The target was the prephenate dehydratase domain of the bifunctional chorismate mutase/prephenate dehydratase from Pseudomonas aeruginosa.

Target sequence: VAYLGPEGTFTQAAALKHFGNAVISTPMAAIDEVFREVAAGAVNFGVVPVENSTEGAVNHTLDSFLEHDMVICGEVELRIHHHLLVGETTKTDNITRIYSHAQSLAQCRKWLDSHYPSVERVAVSSNADAAKRVKSEWNSAAIAGDMAASLYDLSKLHEKIEDRPDNSTRFLIIGN

Starting minibinder sequence: MTKREKKIIKKLLKLKKELGKNFKNNPQYGFIIFIYRLVKKGYFDDYSEEFKEKVLEIAKDKQ

Co-folded model of the target and the binder:
Amino acid sequence: VAYLGPEGTFTQAAALKHFGNAVISTPMAAIDEVFREVAAGAVNFGVVPVENSTEGAVNHTLDSFLEHDMVICGEVELRIHHHLLVGETTKTDNITRIYSHAQSLAQCRKWLDSHYPSVERVAVSSNADAAKRVKSEWNSAAIAGDMAASLYDLSKLHEKIEDRPDNSTRFLIIGN
Amino acid sequence: MTKREKKIIKKLLKLKKELGKNFKNNPQYGFIIFIYRLVKKGYFDDYSEEFKEKVLEIAKDKQ
């Protein structure tokens, strides 16, 4: 199963939810790459985001459907929970930076304004990248999900910090 | 309509023609439903009214 990577993202969680934890899943750098791998028969299925994702992801998925004759085999709805993650050595009383994807920072804005009003918020390319950076920094935290926490062995300093409790995202399962 | 709008409509019309001919054997029916749902959820609100009307017409004309 190919999915929009990197590892530790909600797209990986969607793949595991649909296919089970034993599935062999391969991260791709772009949505069109997922479509190409399925079209070539390199993998049997792909997982791509379509709803409550970034506006760009929906456009990229649509563009790829226009270029490929893919079948929609199913869909997955995933409840999105954001956590504030820290490393084993993080000095939690001296956090000076919080990393995450811009969308995730926006989804936690009220919570961050209340708990860390003066801490710098740094947008990065993915929640998984944010988690990766925090693993090696003593004064930083990341906003990411359960997959990223597990992948990088991070602790949840605060759980479920998203402003809206009913935040969910929809993914499509594509095939030939 | 824009170039992008025309491309989407072209694909939908091609699939509609194939569904009318080979309804039971056309696995692409899901794409028509996917686009219809995006229109209903407001994803295409900044697209032309002509585009949105054609999508709704295509999706409702089930044979």
């Amino acid at each position: 199963v190919a999915y929009l990577g990197p590892e530790g993202t909600f797209t990986q969680a969607a793949a595991l939810k649909h296919f089970g934890n034993a599935v062999i899943s391969t991260p791709m750098a772009a949505i069109d790459e997922v479509f190409r791998e399925v079209a070539a028969g390199a993998v049997n299925f792909g997982v791509v985001p379509v709803e409550n994702s970034t506006e760009g992801a929906v456009n990229h998925t649509l563009d790829s459907f226009l270029e490929h004759d893919m079948v929609i085999c199913g869909e997955v709805e995933l409840r999105i929970h954001h956590h504030l993650l820290v490393g084993e050595t993080t000095k939690t009383d001296n956090i000076t930076r919080i990393y995450s994807h811009a969308q995730s920072l926006a989804q936690c804005r009220k919570w961050l304004d209340s708990h860390y009003p003066s801490v710098e918020r740094v947008a990065v390319s993915s929640n998984a990248d944010a988690a990766k950076r925090v693993k090696s920094e003593w004064n930083s935290a990341a906003i990411a999900g359960d997959m990223a926490a597990s992948l990088y062995d991070l602790s949840k300093l605060h759980e479920k910090i998203e402003d809206r409790p009913d935040n969910s995202t929809r993914f499509l399962i594509i095939g030939n | 309509m824009t170039k992008r709008e025309k491309k989407i409509i072209k694909k939908l019309l091609k699939l509609k023609k194939e569904l009318g001919k080979n309804f039971k054997n056309n696995p692409q029916y899901g794409f028509i439903i996917f686009i219809y749902r995006l229109v209903k959820k407001g994803y295409f609100d900044d697209y032309s009214e002509e585009f949105k009307e054609k999508v709704l017409e295509i999706a409702k004309d089930k044979q």

All structures and binding effects here were computed rather than measured, and may be mistaken.

The first round made Tyr43Phe in a binder loop, where the tyrosine lay against target Val58 and hydrogen-bonded to Asn59. Introduced into the binder, the mutation gave a slightly improved predicted affinity, and this variant became the incumbent, the design to beat. The phenylalanine gave up the hydrogen bond and rested against target Glu55, Val58 and Asn59. A hydroxyl is costly to strip of water, so the ring alone may have suited this site better.

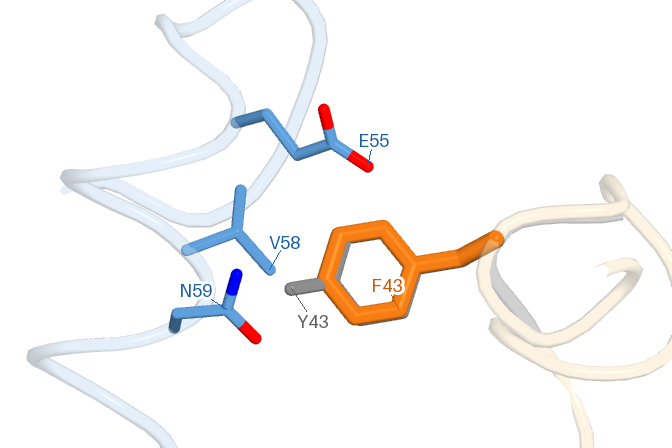
Tyr43Phe, with the old side chain in gray, the new one in orange, and target Glu55, Val58 and Asn59 in blue. In every panel, a dashed line is a polar contact in that particular model; the text counts only contacts that most of the models share.

Round 2 tried Lys11Asn in the binder's first helix. The lysine touched target Leu66, hydrogen-bonded to the backbone of Phe65 and formed a salt bridge with Asp69. The prediction marked this variant as probably a worse binder, and Lys11 stayed. Asparagine kept only the Leu66 contact, while binder Lys7 lost its own contact with that leucine. A short, neutral amide presumably could not replace the reach and charge of lysine.

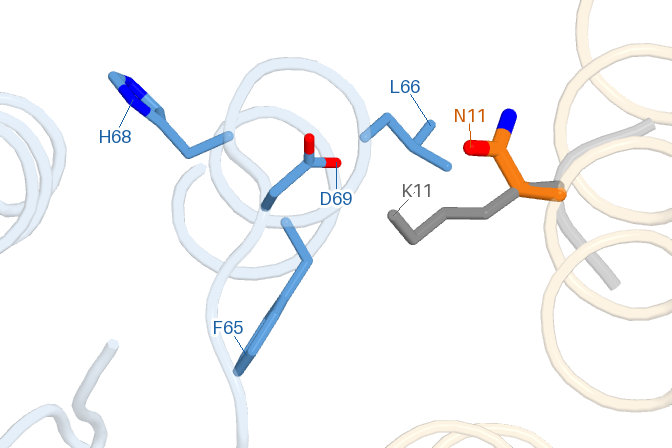
Lys11Asn beside target Phe65, Leu66, His68 and Asp69.

Round 3 moved one helical turn back for Lys7Gln, replacing a lysine that leaned on target Leu66 and paired with Glu67. Against the incumbent, the variant was predicted to be an equally good binder, and it was not adopted. Glutamine preserved the Leu66 contact without the salt bridge. That charge pair probably contributed little, as is common when water competes for both partners.

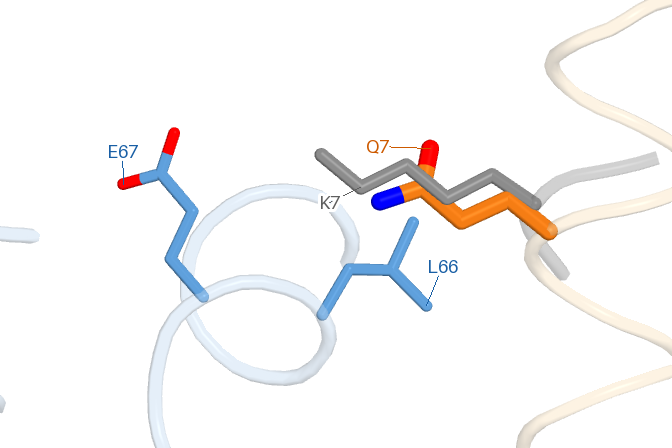
Lys7Gln with target Leu66 and Glu67.

Round 4 tested Arg4Phe near the start of the first helix, where arginine made a hydrogen bond to target Asn59 and a salt bridge to Asp63. This variant was one to drop, as it was modelled to bind worse. The ring lay against target Leu62, Asp63 and Leu66, but both polar interactions disappeared. The added hydrophobic contact apparently did not repay the cost of leaving an acidic group without its positive partner.

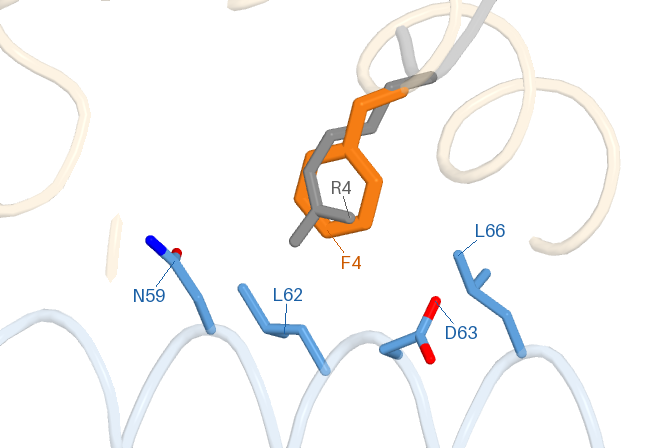
Arg4Phe among target Asn59, Leu62, Asp63 and Leu66.

Round 5 made Arg4Lys, again replacing the partner of target Asn59 and Asp63. Predicted recognition of the target was about equal to that of the incumbent, which kept its arginine. Lysine held the Asp63 salt bridge and lost the Asn59 hydrogen bond, while binder Ile8 gained contact with target Leu62. Set beside the phenylalanine result, this suggested that a positive charge was sufficient in this version of the binder.

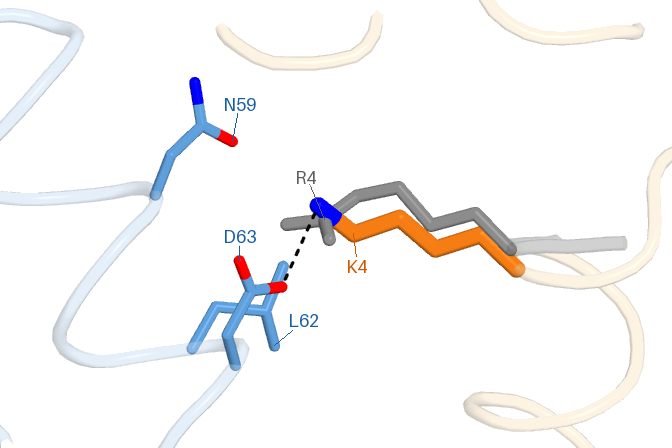
Arg4Lys with target Asn59, Leu62 and Asp63.

In round 6 the binder was changed by Gln28Lys, at a loop residue that only grazed target Val71. No net effect on computed binding followed, and Gln28 remained. The new lysine formed a salt bridge with target Asp69, but binder Lys11 lost its bridge to the same residue. The mutation seemed to have exchanged one partner for another, which shows why a new contact has to be read together with its neighbours.

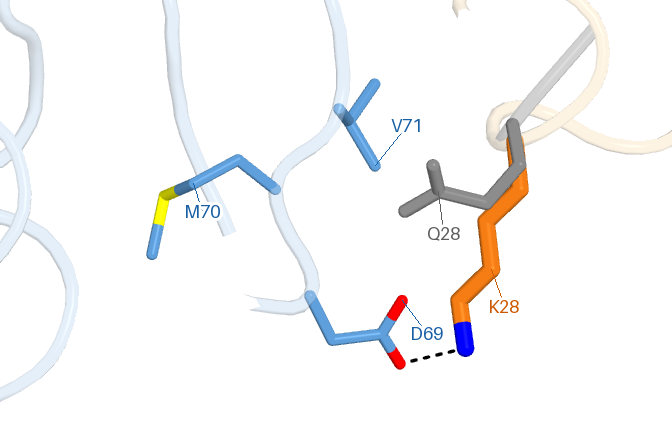
Gln28Lys near target Asp69, Met70 and Val71.

Round 7 brought Phe31Leu to the binder's second helix, where the ring sat against target Leu62 and Phe65. The mutation left predicted affinity essentially conserved and was not carried forward. Leucine touched only Phe65, but binder Ile35 and Leu38 picked up contact with target Leu62. These neighbouring hydrophobic side chains may have compensated for the smaller residue.

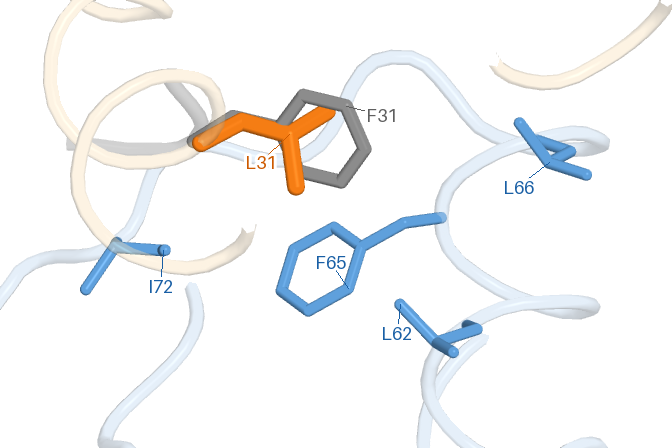
Phe31Leu facing target Leu62, Phe65, Leu66 and Ile72.

Round 8 examined Pro27Leu, at a binder loop proline resting on target Val71. The calculation marked it as probably a slightly worse binder, so the proline stayed. Leucine reached target Cys73 as well as Val71, but the salt bridge between binder Lys11 and target Asp69 was lost. Proline restricts the backbone, and loosening the loop may have cost more than the extra contact returned.

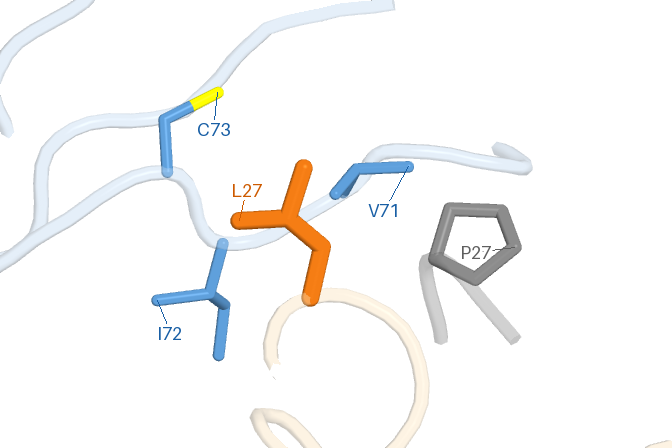
Pro27Leu alongside target Val71, Ile72 and Cys73.

Round 9 made Phe34Leu in the second helix, whose phenylalanine contacted target Val50, Phe65 and Leu172. Compared with the incumbent, the variant was predicted to be the slightly stronger binder, and Tyr43Phe/Phe34Leu became the new incumbent. Leucine settled against target Val50 and Ile72. Binder Phe31 traded target Leu62 for Leu66, and binder Leu38 traded target Val58 for Glu51. The smaller side chain perhaps let the helix seat more comfortably on this hydrophobic surface.

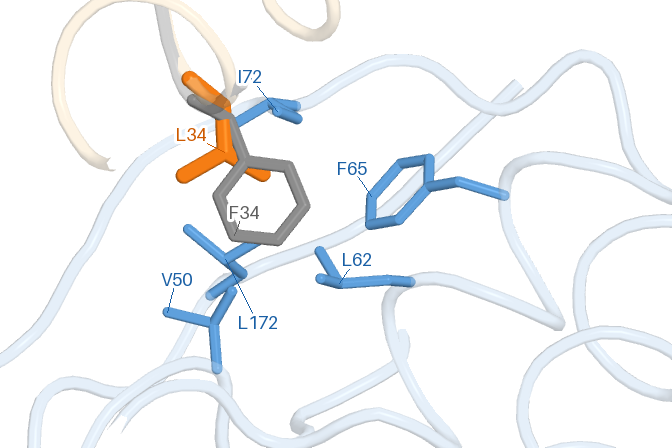
Phe34Leu amid target Val50, Leu62, Phe65, Ile72 and Leu172.

Round 10 tried Lys7Arg, at the lysine that still touched target Leu66 and paired with Glu67. The variant brought neither gain nor loss in predicted binding and was set aside. Arginine kept the Leu66 contact but, despite its charge, made no salt bridge. As with glutamine, the likely lesson was that this position did not depend on pairing with Glu67.

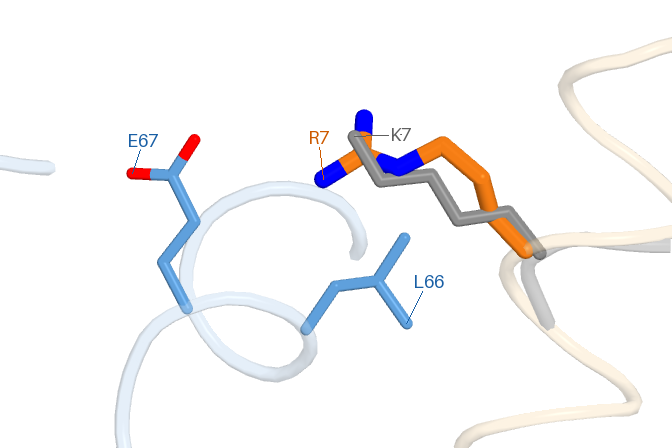
Lys7Arg next to target Leu66 and Glu67.

Round 11 repeated Arg4Lys on the newer incumbent, in which arginine paired with target Asp63 and both lay against and hydrogen-bonded to Asn59. Modelled recognition of the target was poorer than in the incumbent, and Arg4 was retained. Lysine kept only the salt bridge, and binder Lys11 and Phe31 both lost contact with target Leu66. Arginine's hold on Asn59 may have mattered more once Phe34Leu was present. A mutation that is neutral in one background need not stay neutral in another.

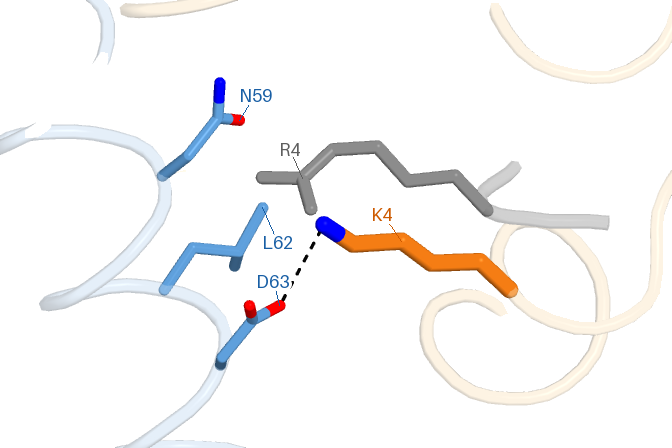
Arg4Lys shown against target Asn59, Leu62 and Asp63.

Round 12 altered the binder by Pro27Met, returning to the proline on target Val71. What followed was an impairment of predicted binding, and the mutation was discarded. Methionine left Val71 for target Ile72 and Cys73, while binder Asn26 took up Val71 and binder Tyr29 met Ile72. Both flexible replacements had now fared worse despite new contacts, consistent with proline helping to shape this loop.

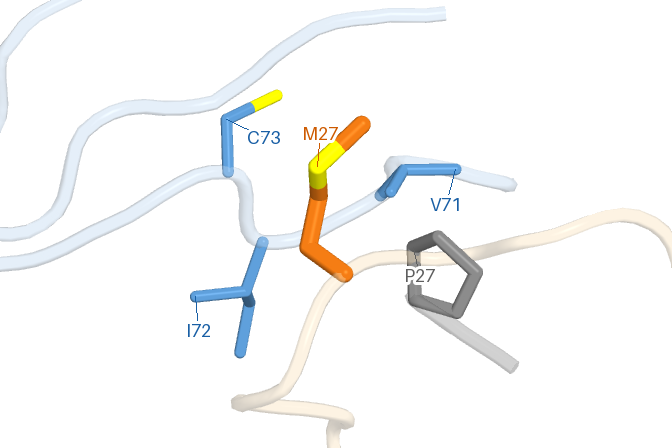
Pro27Met with target Val71, Ile72 and Cys73, the old binder superimposed on the new pose.

Round 13 tested Phe31Met, at a ring that now lay on target Phe65 and Leu66. With this mutation the computed affinity was compromised, so Phe31 stayed. Methionine touched only Phe65, and binder Lys11 lost its hydrogen bond to that residue's backbone. Leucine had caused similar losses without penalty, so the contacts alone did not explain the difference. Methionine's flexibility, or the absence of the neighbouring ring at binder position 34, might have been responsible.

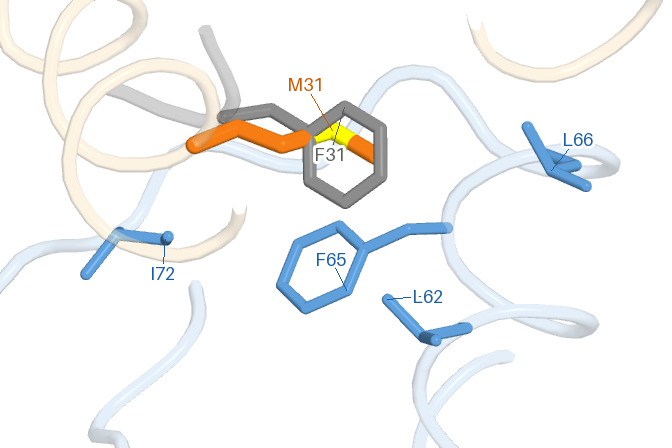
Phe31Met opposite target Leu62, Phe65, Leu66 and Ile72.

Round 14 revisited Lys11Asn, with the lysine still engaging the target's Phe65 backbone, Leu66 and Asp69. The forecast was again for a probably worse binder, and the incumbent stood. Asparagine retained only Leu66, and a new salt bridge from binder Arg37 to target Glu51 did not rescue the variant. The same result in both backgrounds suggested a local need for the lysine.

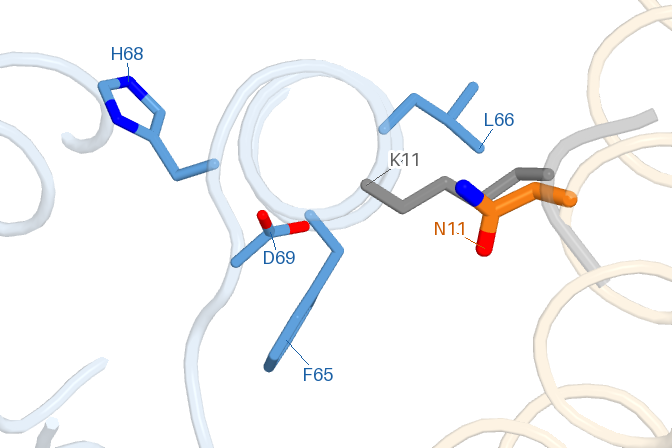
Lys11Asn with target Phe65, Leu66, His68 and Asp69 around it.

Round 15 made Ile35Met in the second helix, where isoleucine only brushed target Leu62. Set against the incumbent, the variant was expected to bind about equally well, and it was not kept. Methionine likewise made only glancing contact with Leu62. The position probably lay too near the margin of the interface for this exchange to matter.

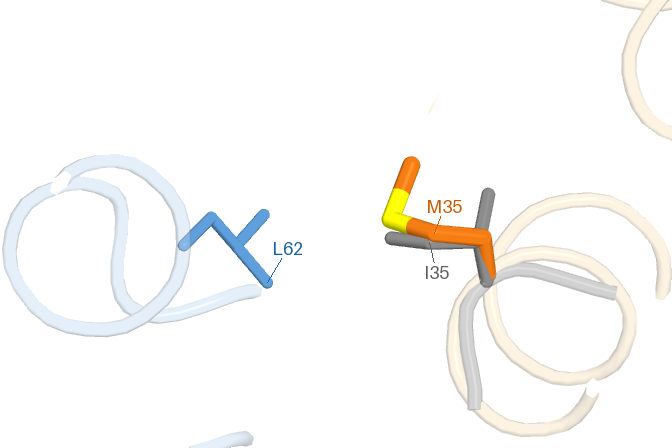
Ile35Met near target Leu62.

Round 16 tried Lys11Arg, at the lysine linking the target's Phe65 backbone, Leu66 and Asp69. The variant was dropped because it was predicted to bind worse. Yet arginine preserved all of those interactions and added a hydrogen bond to the backbone of target His68, so the contacts offered no explanation. Possibly the broad guanidinium group fitted the site less comfortably than lysine's compact ammonium group.

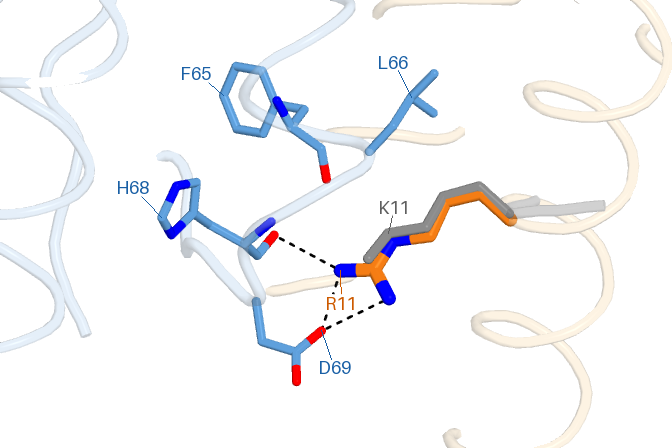
Lys11Arg facing target Phe65, Leu66, His68 and Asp69.

Round 17 introduced Gly30Asn in the loop just before the second helix, where glycine scarcely reached target Ile72. Predicted recognition of the target was improved over the incumbent, and Tyr43Phe/Phe34Leu/Gly30Asn took its place. The asparagine itself still hardly touched Ile72. Its binder neighbour Tyr29, however, now lay against target Ile72 and Glu75 and hydrogen-bonded to the latter, while binder Pro27 left target Val71. The benefit was probably indirect, with asparagine favoring a loop shape that presented the tyrosine to the target.

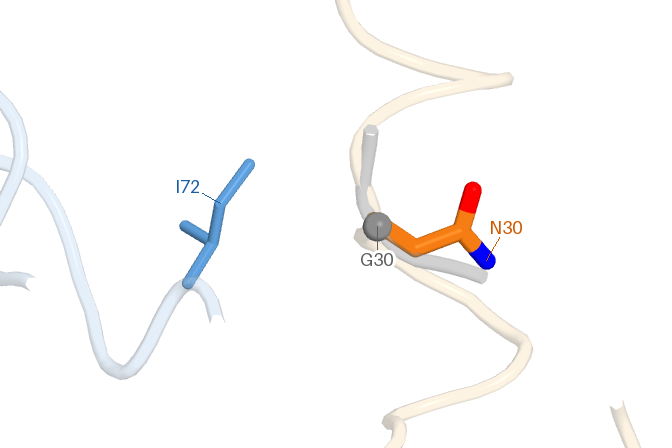
Gly30Asn beside target Ile72.

Round 18 tested Lys11Tyr. In this incumbent the lysine hydrogen-bonded to the backbones of target Phe65 and His68, touched Leu66 and paired with Asp69. The change led to impaired binding in the model and was rejected. Tyrosine kept Leu66 and hydrogen-bonded to Asp69, but the salt bridge and backbone bonds vanished, and binder Tyr29 lost target Ile72. A rigid, neutral ring presumably could not imitate a small charged tip on a flexible chain.

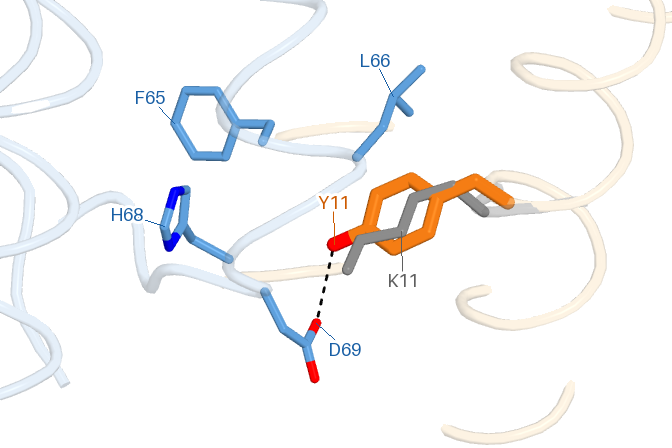
Lys11Tyr among target Phe65, Leu66, His68 and Asp69.

The best design overall was Tyr43Phe/Phe34Leu/Gly30Asn. It was predicted to bind far better than the starting design, although confidence in its modelled interface was only moderate.

Final sequence: MTKREKKIIKKLLKLKKELGKNFKNNPQYNFIILIYRLVKKGFFDDYSEEFKEKVLEIAKDKQ

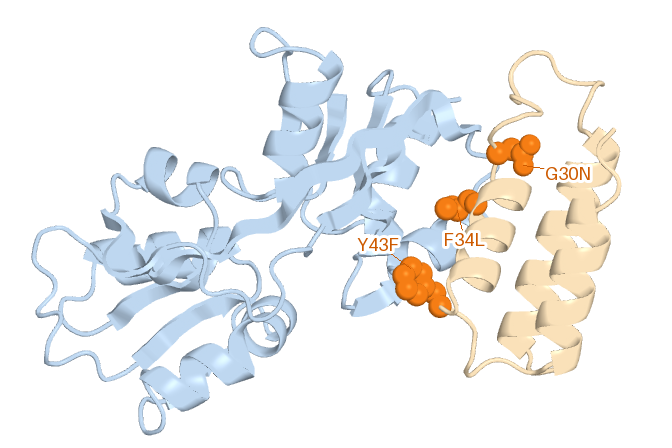
The whole final complex, with the target in pale blue, the binder in pale orange, and the side chains changed by Tyr43Phe/Phe34Leu/Gly30Asn as orange spheres.

Taken together, the predictions favored a first helix that offered positive charges to the target's acidic residues while Lys7, Ile8 and Lys11 covered target Leu66. Binder position 11 preferred lysine to every alternative tried, even arginine, for reaching target Asp69 and the nearby backbone. Position 4 was most reliably served by arginine, spanning target Asn59 and Asp63, whereas position 7 tolerated glutamine or arginine.

Along the second helix and the loops flanking it, the predictions favored hydrophobic side chains of suitable size. These were binder Phe31 on target Phe65 and Leu66, Leu34 on target Val50 and Ile72, and Phe43, which ended against target Glu51 and Gly56. Asparagine was preferred to glycine at position 30, apparently for bringing binder Tyr29 onto target Ile72, Glu75 and Leu172. Binder Leu38 and Phe44 covered target Leu62, and binder Lys41 paired with target Glu51, though these positions were never varied.

The changes to avoid, by the same predictions, were replacing binder Lys11, putting phenylalanine at position 4, exchanging Pro27 for a flexible hydrophobic residue and, with Leu34 present, using lysine at position 4 or methionine at position 31.